# Side-chain chemistry at a DUF600 interface

A surface that mixes exposed strand backbone, nonpolar side chains and charged loops poses an awkward problem: a binder must cover the greasy parts while compensating polar groups for the water they lose. An 86-residue minibinder faced such a site on a DUF600 family protein from Burkholderiales. All structures and binding outcomes here were predicted from models of the interface, not measured.

Target sequence, possibly a single domain of the protein: MKLPLSKFLTAAITVAGMVAPAPAQPVSQNMELMGAIAREIVNSGEPQGVDWVEVSAIFSLDADGDVNGSYGYVYDAQGQAHAAAFLEDPIEREVKAYRDWLLHKGRKGDKGLIKMLFQFNRQTRRVRADFEYEDPRRWQVTPANLDARIKELRPRLGTADGK

Starting binder: MIKIDAKAERIKDHIFIDFSVGGEVDSKVALQKAKSGKYKFAQEDDAKYGVQFDPKDISVDGDILTFSVVDKDDNVLQRKTVDLSN

Predicted complex (target, then binder):
Amino acid sequence: MKLPLSKFLTAAITVAGMVAPAPAQPVSQNMELMGAIAREIVNSGEPQGVDWVEVSAIFSLDADGDVNGSYGYVYDAQGQAHAAAFLEDPIEREVKAYRDWLLHKGRKGDKGLIKMLFQFNRQTRRVRADFEYEDPRRWQVTPANLDARIKELRPRLGTADGK
Amino acid sequence: MIKIDAKAERIKDHIFIDFSVGGEVDSKVALQKAKSGKYKFAQEDDAKYGVQFDPKDISVDGDILTFSVVDKDDNVLQRKTVDLSN
Repeated sequence: MKLPLSKFLTAAITVAGMVAPAPAQPVSQNMELMGAIAREIVNSGEPQGVDWVEVSAIFSLDADGDVNGSYGYVYDAQGQAHAAAFLEDPIEREVKAYRDWLLHKGRKGDKGLIKMLFQFNRQTRRVRADFEYEDPRRWQVTPANLDARIKELRPRLGTADGK
Repeated sequence: MIKIDAKAERIKDHIFIDFSVGGEVDSKVALQKAKSGKYKFAQEDDAKYGVQFDPKDISVDGDILTFSVVDKDDNVLQRKTVDLSN
């Protein structure tokens, strides 16, 4: 009897059935980690009573990758913004997991990110993350710039249908 | 005692705090109101004298903000109270 497979090819024979363990999900680890952050933001219920479509969440991280500060804004379909803080354990754990994964992919001695801008549209399910490694003032809000910054931070993730 | 002064103002769901050490602005801190109703640490900038805002010891009761300032070893240097209605 010819064994058609090396020990690692047995899983390939079962590709069509549900009887074999799935070796891996088709979704990239990057997308899984970003999705986990988005899911915890939605599960937070922030802000209560707002029918928002898009969110921008800024996270500051210490040298160990722990979130040590966060602020954010949600935007309704008309673009009206509402403040929403995302400094909560479930969200912080997923942000740390994503940061640690990004650092692990990097070269030895690479700096970890110090700030992340995380953006999500709950209707289109699009996500985007931007990383800052050097400037702790990136995306900073101040009394003088608050209104302008809130508008500037509005995501542009609402065109999944192309229109 | 180290002379630490703080000025703070509430704008929308943020509290912005300017710290001064010896009359010079040392750091700028922003807080944002969370779902719990508590204000949480959003960001800190320009902490040049090694005096830090304790992100775990923030209390807002009406217009009264109370917080702690710590050294690099988390020893409380001062506990400050600021009236946000001024």

Each design was made from, and compared with, the current lead, meaning the best binder up to that point.

## The binder's strands and the target's Glu46 loop

F41V shortened binder Phe41, whose ring lay against Asn68 and Gly69 in a target strand. The variant was predicted to be about as good a binder as the starting design, which remained the current lead. Val41 gave up the ring's contacts but made a backbone hydrogen bond with target Ser70, while binder Asp45 stopped packing against target Arg137. The gain and losses may have roughly cancelled.

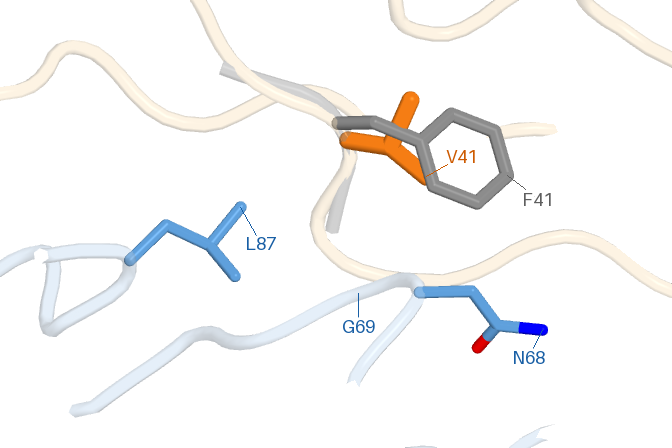
F41V beside target Asn68, Gly69 and Leu87, with the old side chain in gray, the new one in orange and target residues in blue. The close-ups each come from a single predicted structure, whose polar contacts are dashed; the text goes by what most predictions agree on, which may be fewer bonds.

E9I replaced Glu9 in the binder's first strand, which only grazed target Pro143. Set against the current lead, its predicted binding was about equivalent, and the mutation was not kept. Ile9 made the same glancing contact, suggesting that this position was too peripheral for the change to matter much.

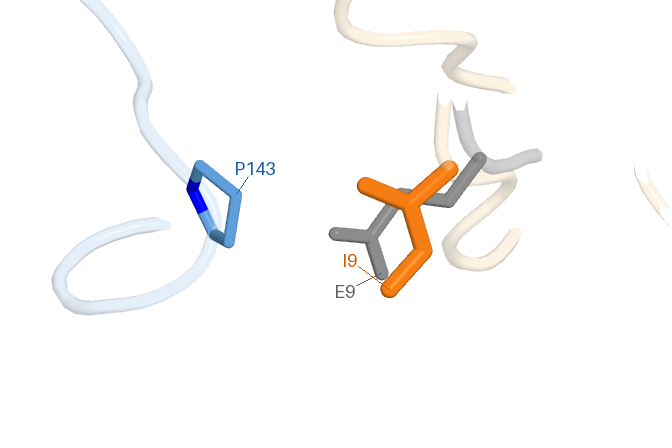
E9I near target Pro143.

A34M lengthened Ala34 in the binder's third strand, which lightly brushed target Glu46 and Ala85. Next to the current lead, the variant was expected to bind worse. It could not be placed reliably on the target, so no new contacts could be read. Methionine may have needed more room than was available.

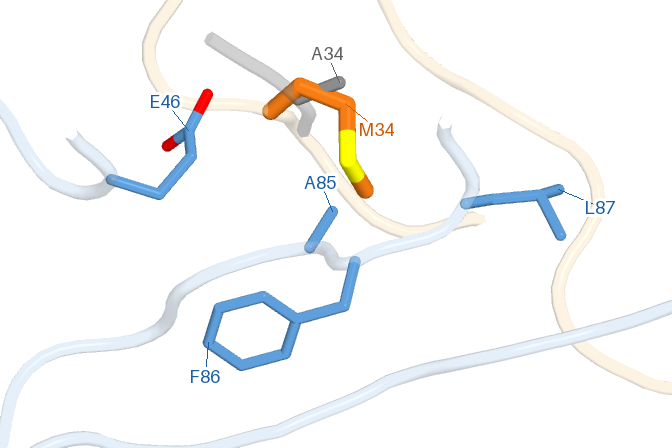
A34M laid onto the earlier design's pose, with target Glu46, Ala85, Phe86 and Leu87.

K35S changed a binder loop residue. Lys35 had hydrogen-bonded to the backbone of target Ser44, lain against target Glu46 and bonded to that glutamate through its own backbone. The variant was a better predicted binder and became the current lead. Ser35 kept the backbone bond to Glu46, added side-chain hydrogen bonds to Glu46 and the backbone of target Gln48, and rested against Gln48. A hydroxyl held close to the main chain probably suited this polar loop better than a long, flexible lysine.

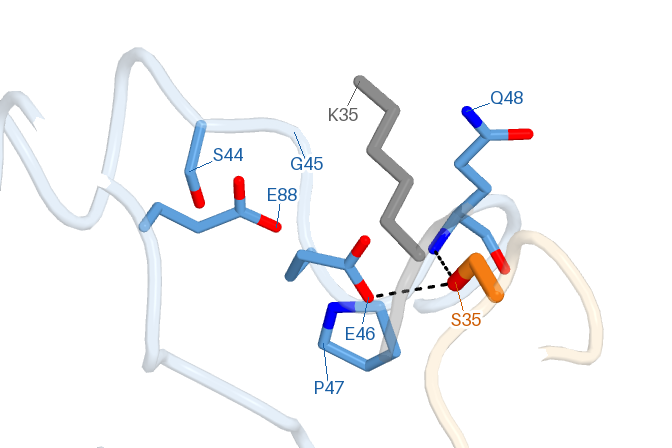
K35S with target residues Ser44 through Gln48 and Glu88.

## The target's Pro143 patch and the binder's fourth strand

F16Y added a hydroxyl to Phe16 in the binder's second strand, whose ring sat against target Val141, Thr142, Pro143 and Leu146. Its computed binding was judged far worse than the current lead's. No dependable bound arrangement emerged. This largely nonpolar patch may have offered the hydroxyl neither space nor a hydrogen-bonding partner.

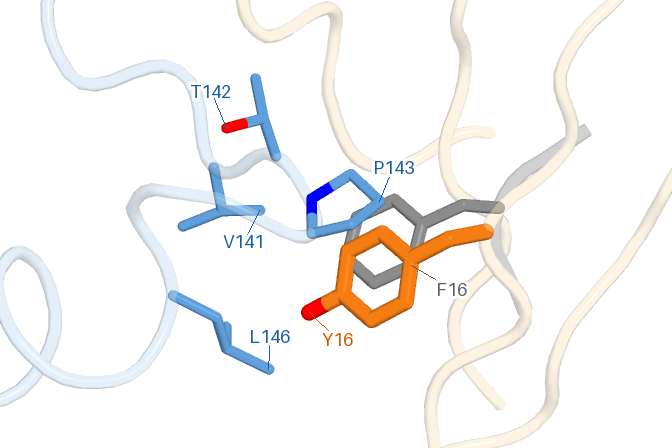
F16Y laid onto the earlier design's pose, with target Val141, Thr142, Pro143 and Leu146.

K40T replaced binder Lys40, which in the current lead hydrogen-bonded to the backbone of target Leu87 and formed a salt bridge with target Glu88. Compared with that lead, the variant was predicted to bind worse. Thr40 merely leaned on Leu87, and the binder shifted: its Ile11 left target Leu146, and its Ser35 lost the backbone-mediated bonds with target Glu46 and Gln48. Short, neutral threonine apparently could not replace links that helped position the binder.

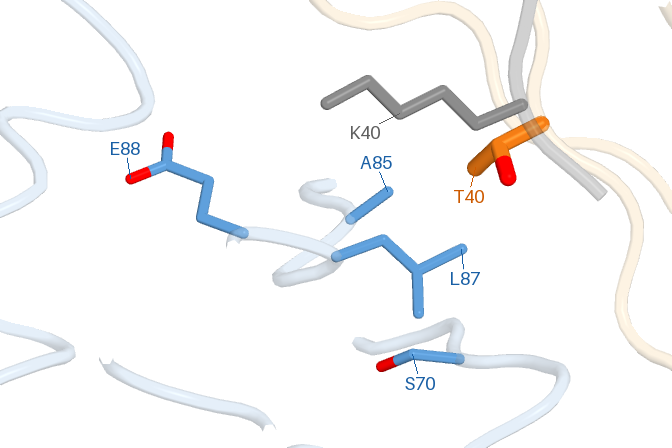
K40T with target Ser70, Ala85, Leu87 and Glu88.

F16M put a flexible chain in place of the binder ring that covered target Val141 through Pro143 and Leu146. In the model, this was a far worse binder than the current lead. Its position on the target was uncertain. Because methionine is also nonpolar, the result suggested that the patch required a particular shape as well as hydrophobicity.

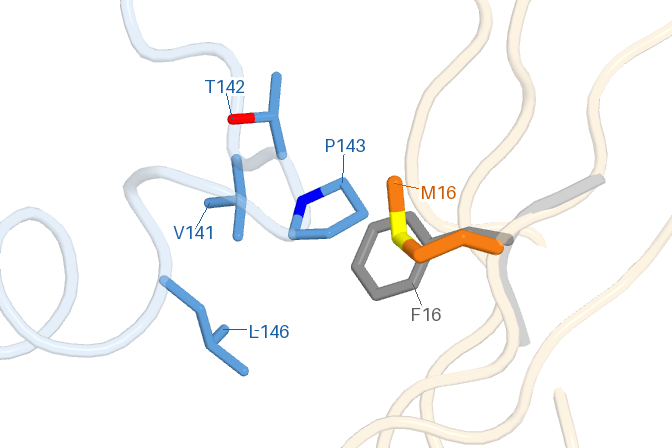
F16M with target Val141, Thr142, Pro143 and Leu146.

D45I altered binder Asp45, which made a salt bridge with target Arg137 and a hydrogen bond with target Gln140. Against the current lead, predicted binding came out far worse. No trustworthy complex was obtained, so the contacts could not show whether the cause lay in removing aspartate or in accommodating isoleucine.

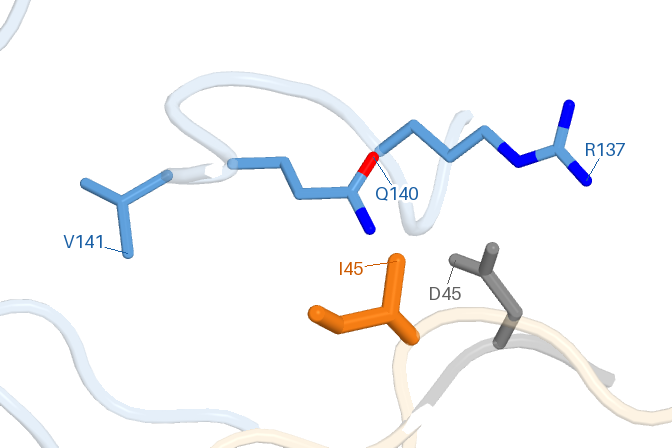
D45I laid onto the earlier design's pose, with target Arg137, Gln140 and Val141.

A42N enlarged binder Ala42, which paired backbone to backbone with target Ser70 and touched target Tyr71. Next to the current lead, the variant was computed to bind worse. Asn42 still met Tyr71, but both it and binder Phe41 lost their backbone bonds to Ser70. Binder Ser35 also lost its packing with target Gln48, and binder Lys40 its bond to target Leu87. The larger, polar side chain probably disturbed the close approach that strand pairing requires.

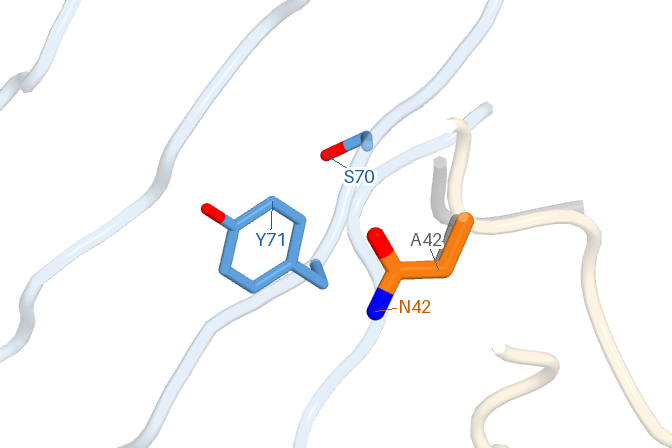
A42N beside target Ser70 and Tyr71.

## The target surface from Glu46 across Tyr71 to Leu146

S35L removed the hydroxyl through which binder Ser35 bonded to target Glu46 and the Gln48 backbone. The variant was a worse predicted binder than the current lead. Leu35 found no consistent target contact, and the binder adopted a different pose. Leucine's side chain cannot form hydrogen bonds, which likely left it unable to engage a loop that both lysine and serine had held.

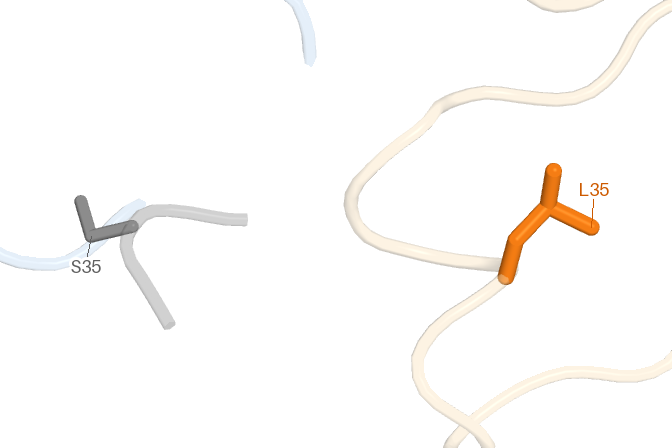
S35L with the old binder laid onto the new pose and no target residue close enough to draw.

Q43I replaced binder Gln43, which lay against target Tyr71 and Gln140 and hydrogen-bonded to the backbone of target Val141. Its modelled binding was judged worse than the current lead's. Ile43 touched target Asn68 instead. Binder Ser35 gained contact with target Pro47, but hydrogen bonds from binder Ser35, Lys40 and Ala42 to target Glu46, Leu87 and Ser70, respectively, were lost. Position 43 seemed to need a longer side chain with a polar tip.

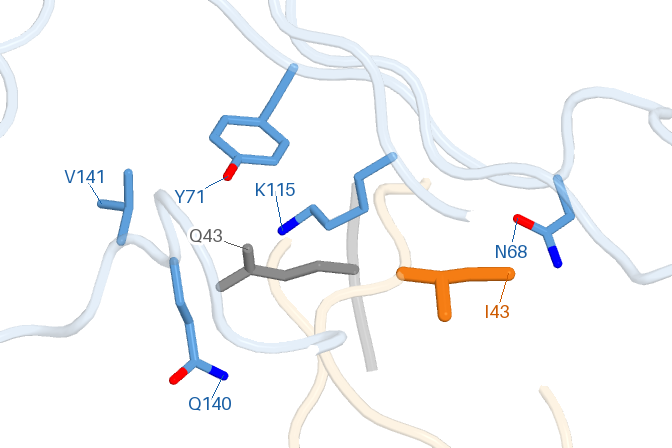
Q43I with target Asn68, Tyr71, Lys115, Gln140 and Val141.

Q43E turned the amide of that same glutamine, in contact with target Tyr71, Gln140 and Val141, into a carboxylate. This variant was predicted to bind far better than the current lead and took its place. Glu43 kept the packing against Tyr71 and Gln140 and formed a salt bridge with target Lys115. Binder Asp46 gained a salt bridge with target Arg137, although binder Phe41 lost its backbone bond to target Ser70. The likely advantage was a complementary charge delivered with almost no change in shape.

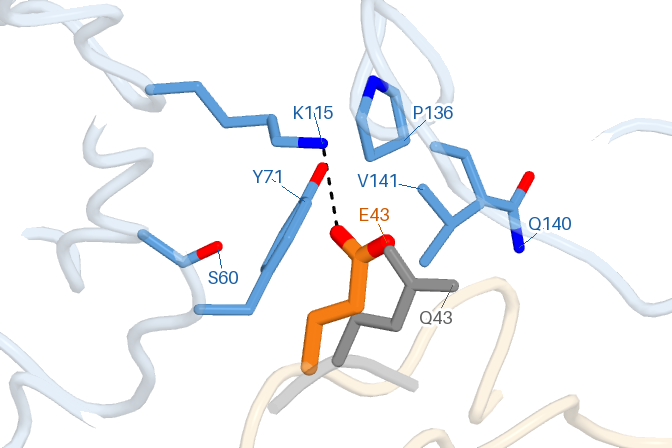
Q43E with target Ser60, Tyr71, Lys115, Pro136, Gln140 and Val141.

F16W enlarged the binder ring facing target Val141, Thr142, Pro143 and Leu146. The variant was expected to be a far worse binder than the current lead, now K35S+Q43E. Trp16 touched the same residues, but the interface changed elsewhere. Binder Leu31, Lys33 and Ala34 gained contacts with target Tyr71, Glu88 and Glu46, respectively. Meanwhile, binder Glu9 lost contact with target Pro143, and binder Gln32 lost its hold on target Tyr71 and the Gly72 backbone. The bulkier indole may have forced a poorer overall fit despite the new contacts.

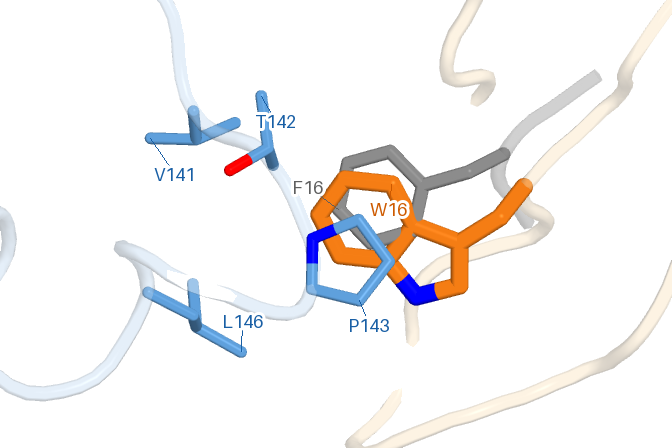
F16W with target Val141, Thr142, Pro143 and Leu146.

D45V substituted a small branched side chain for binder Asp45, the polar partner of target Arg137 and Gln140. Its predicted binding was judged better than the current lead's, and the mutation was carried forward. Val45 nestled against target Pro136 and Gln140, so compact nonpolar packing could apparently outweigh the lost polar bonds. Isoleucine may have been slightly too large here, but it was tried before Q43E was present, so size was not the only difference.

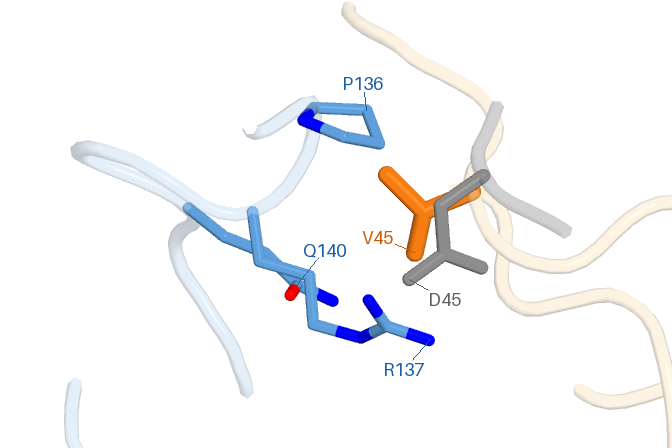
D45V with target Pro136, Arg137 and Gln140.

F16V shrank binder Phe16, still seated on target Val141 through Pro143 and Leu146. Next to the current lead, the variant was computed to bind far worse. The model gave no reliable placement for it. Valine was probably too small to cover the surface that the phenyl ring had spanned.

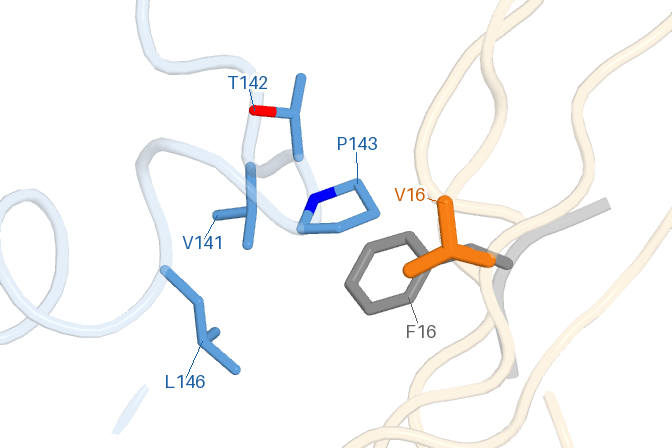
F16V with target Val141, Thr142, Pro143 and Leu146.

## The whole interface

The best design overall was K35S+Q43E+D45V. Its interface was modelled with confidence, and it was predicted to bind far better than the starting design.

Final binder: MIKIDAKAERIKDHIFIDFSVGGEVDSKVALQKASSGKYKFAEEVDAKYGVQFDPKDISVDGDILTFSVVDKDDNVLQRKTVDLSN

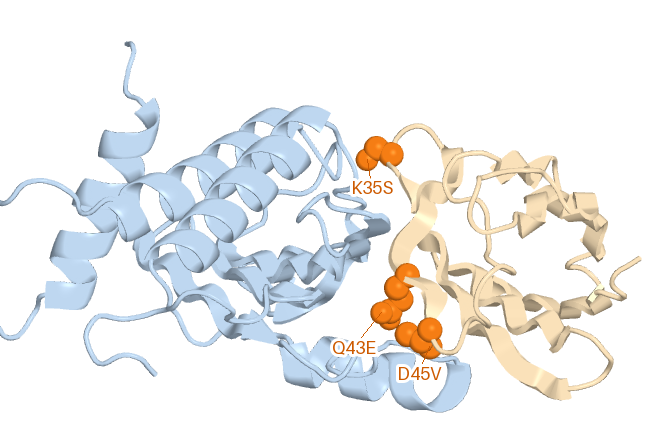
The final complex, with the target in pale blue, the binder in pale orange and side chains that differ from the start as orange spheres.

The predictions favored phenylalanine at binder position 16, against the target patch around Pro143 and Leu146. Along the binder's fourth strand, they favored a long, positive Lys40 near target Glu88, a small Ala42 pairing with target Ser70, an acidic Glu43 facing target Lys115, and a compact, nonpolar Val45 beside target Pro136. At binder position 35, they favored a small hydrogen-bonding serine for the target's Glu46 loop. Binder positions 9 and 41 each tolerated the one substitution tried.

The predictions argued against tyrosine, methionine, tryptophan or valine at binder position 16, larger side chains at 34 and 42, leucine at 35, threonine at 40, and isoleucine at 43 or, at least alongside Gln43, at 45. Overall, they favored a binder that matched the target's local charge and polarity with side chains of closely fitting size and shape.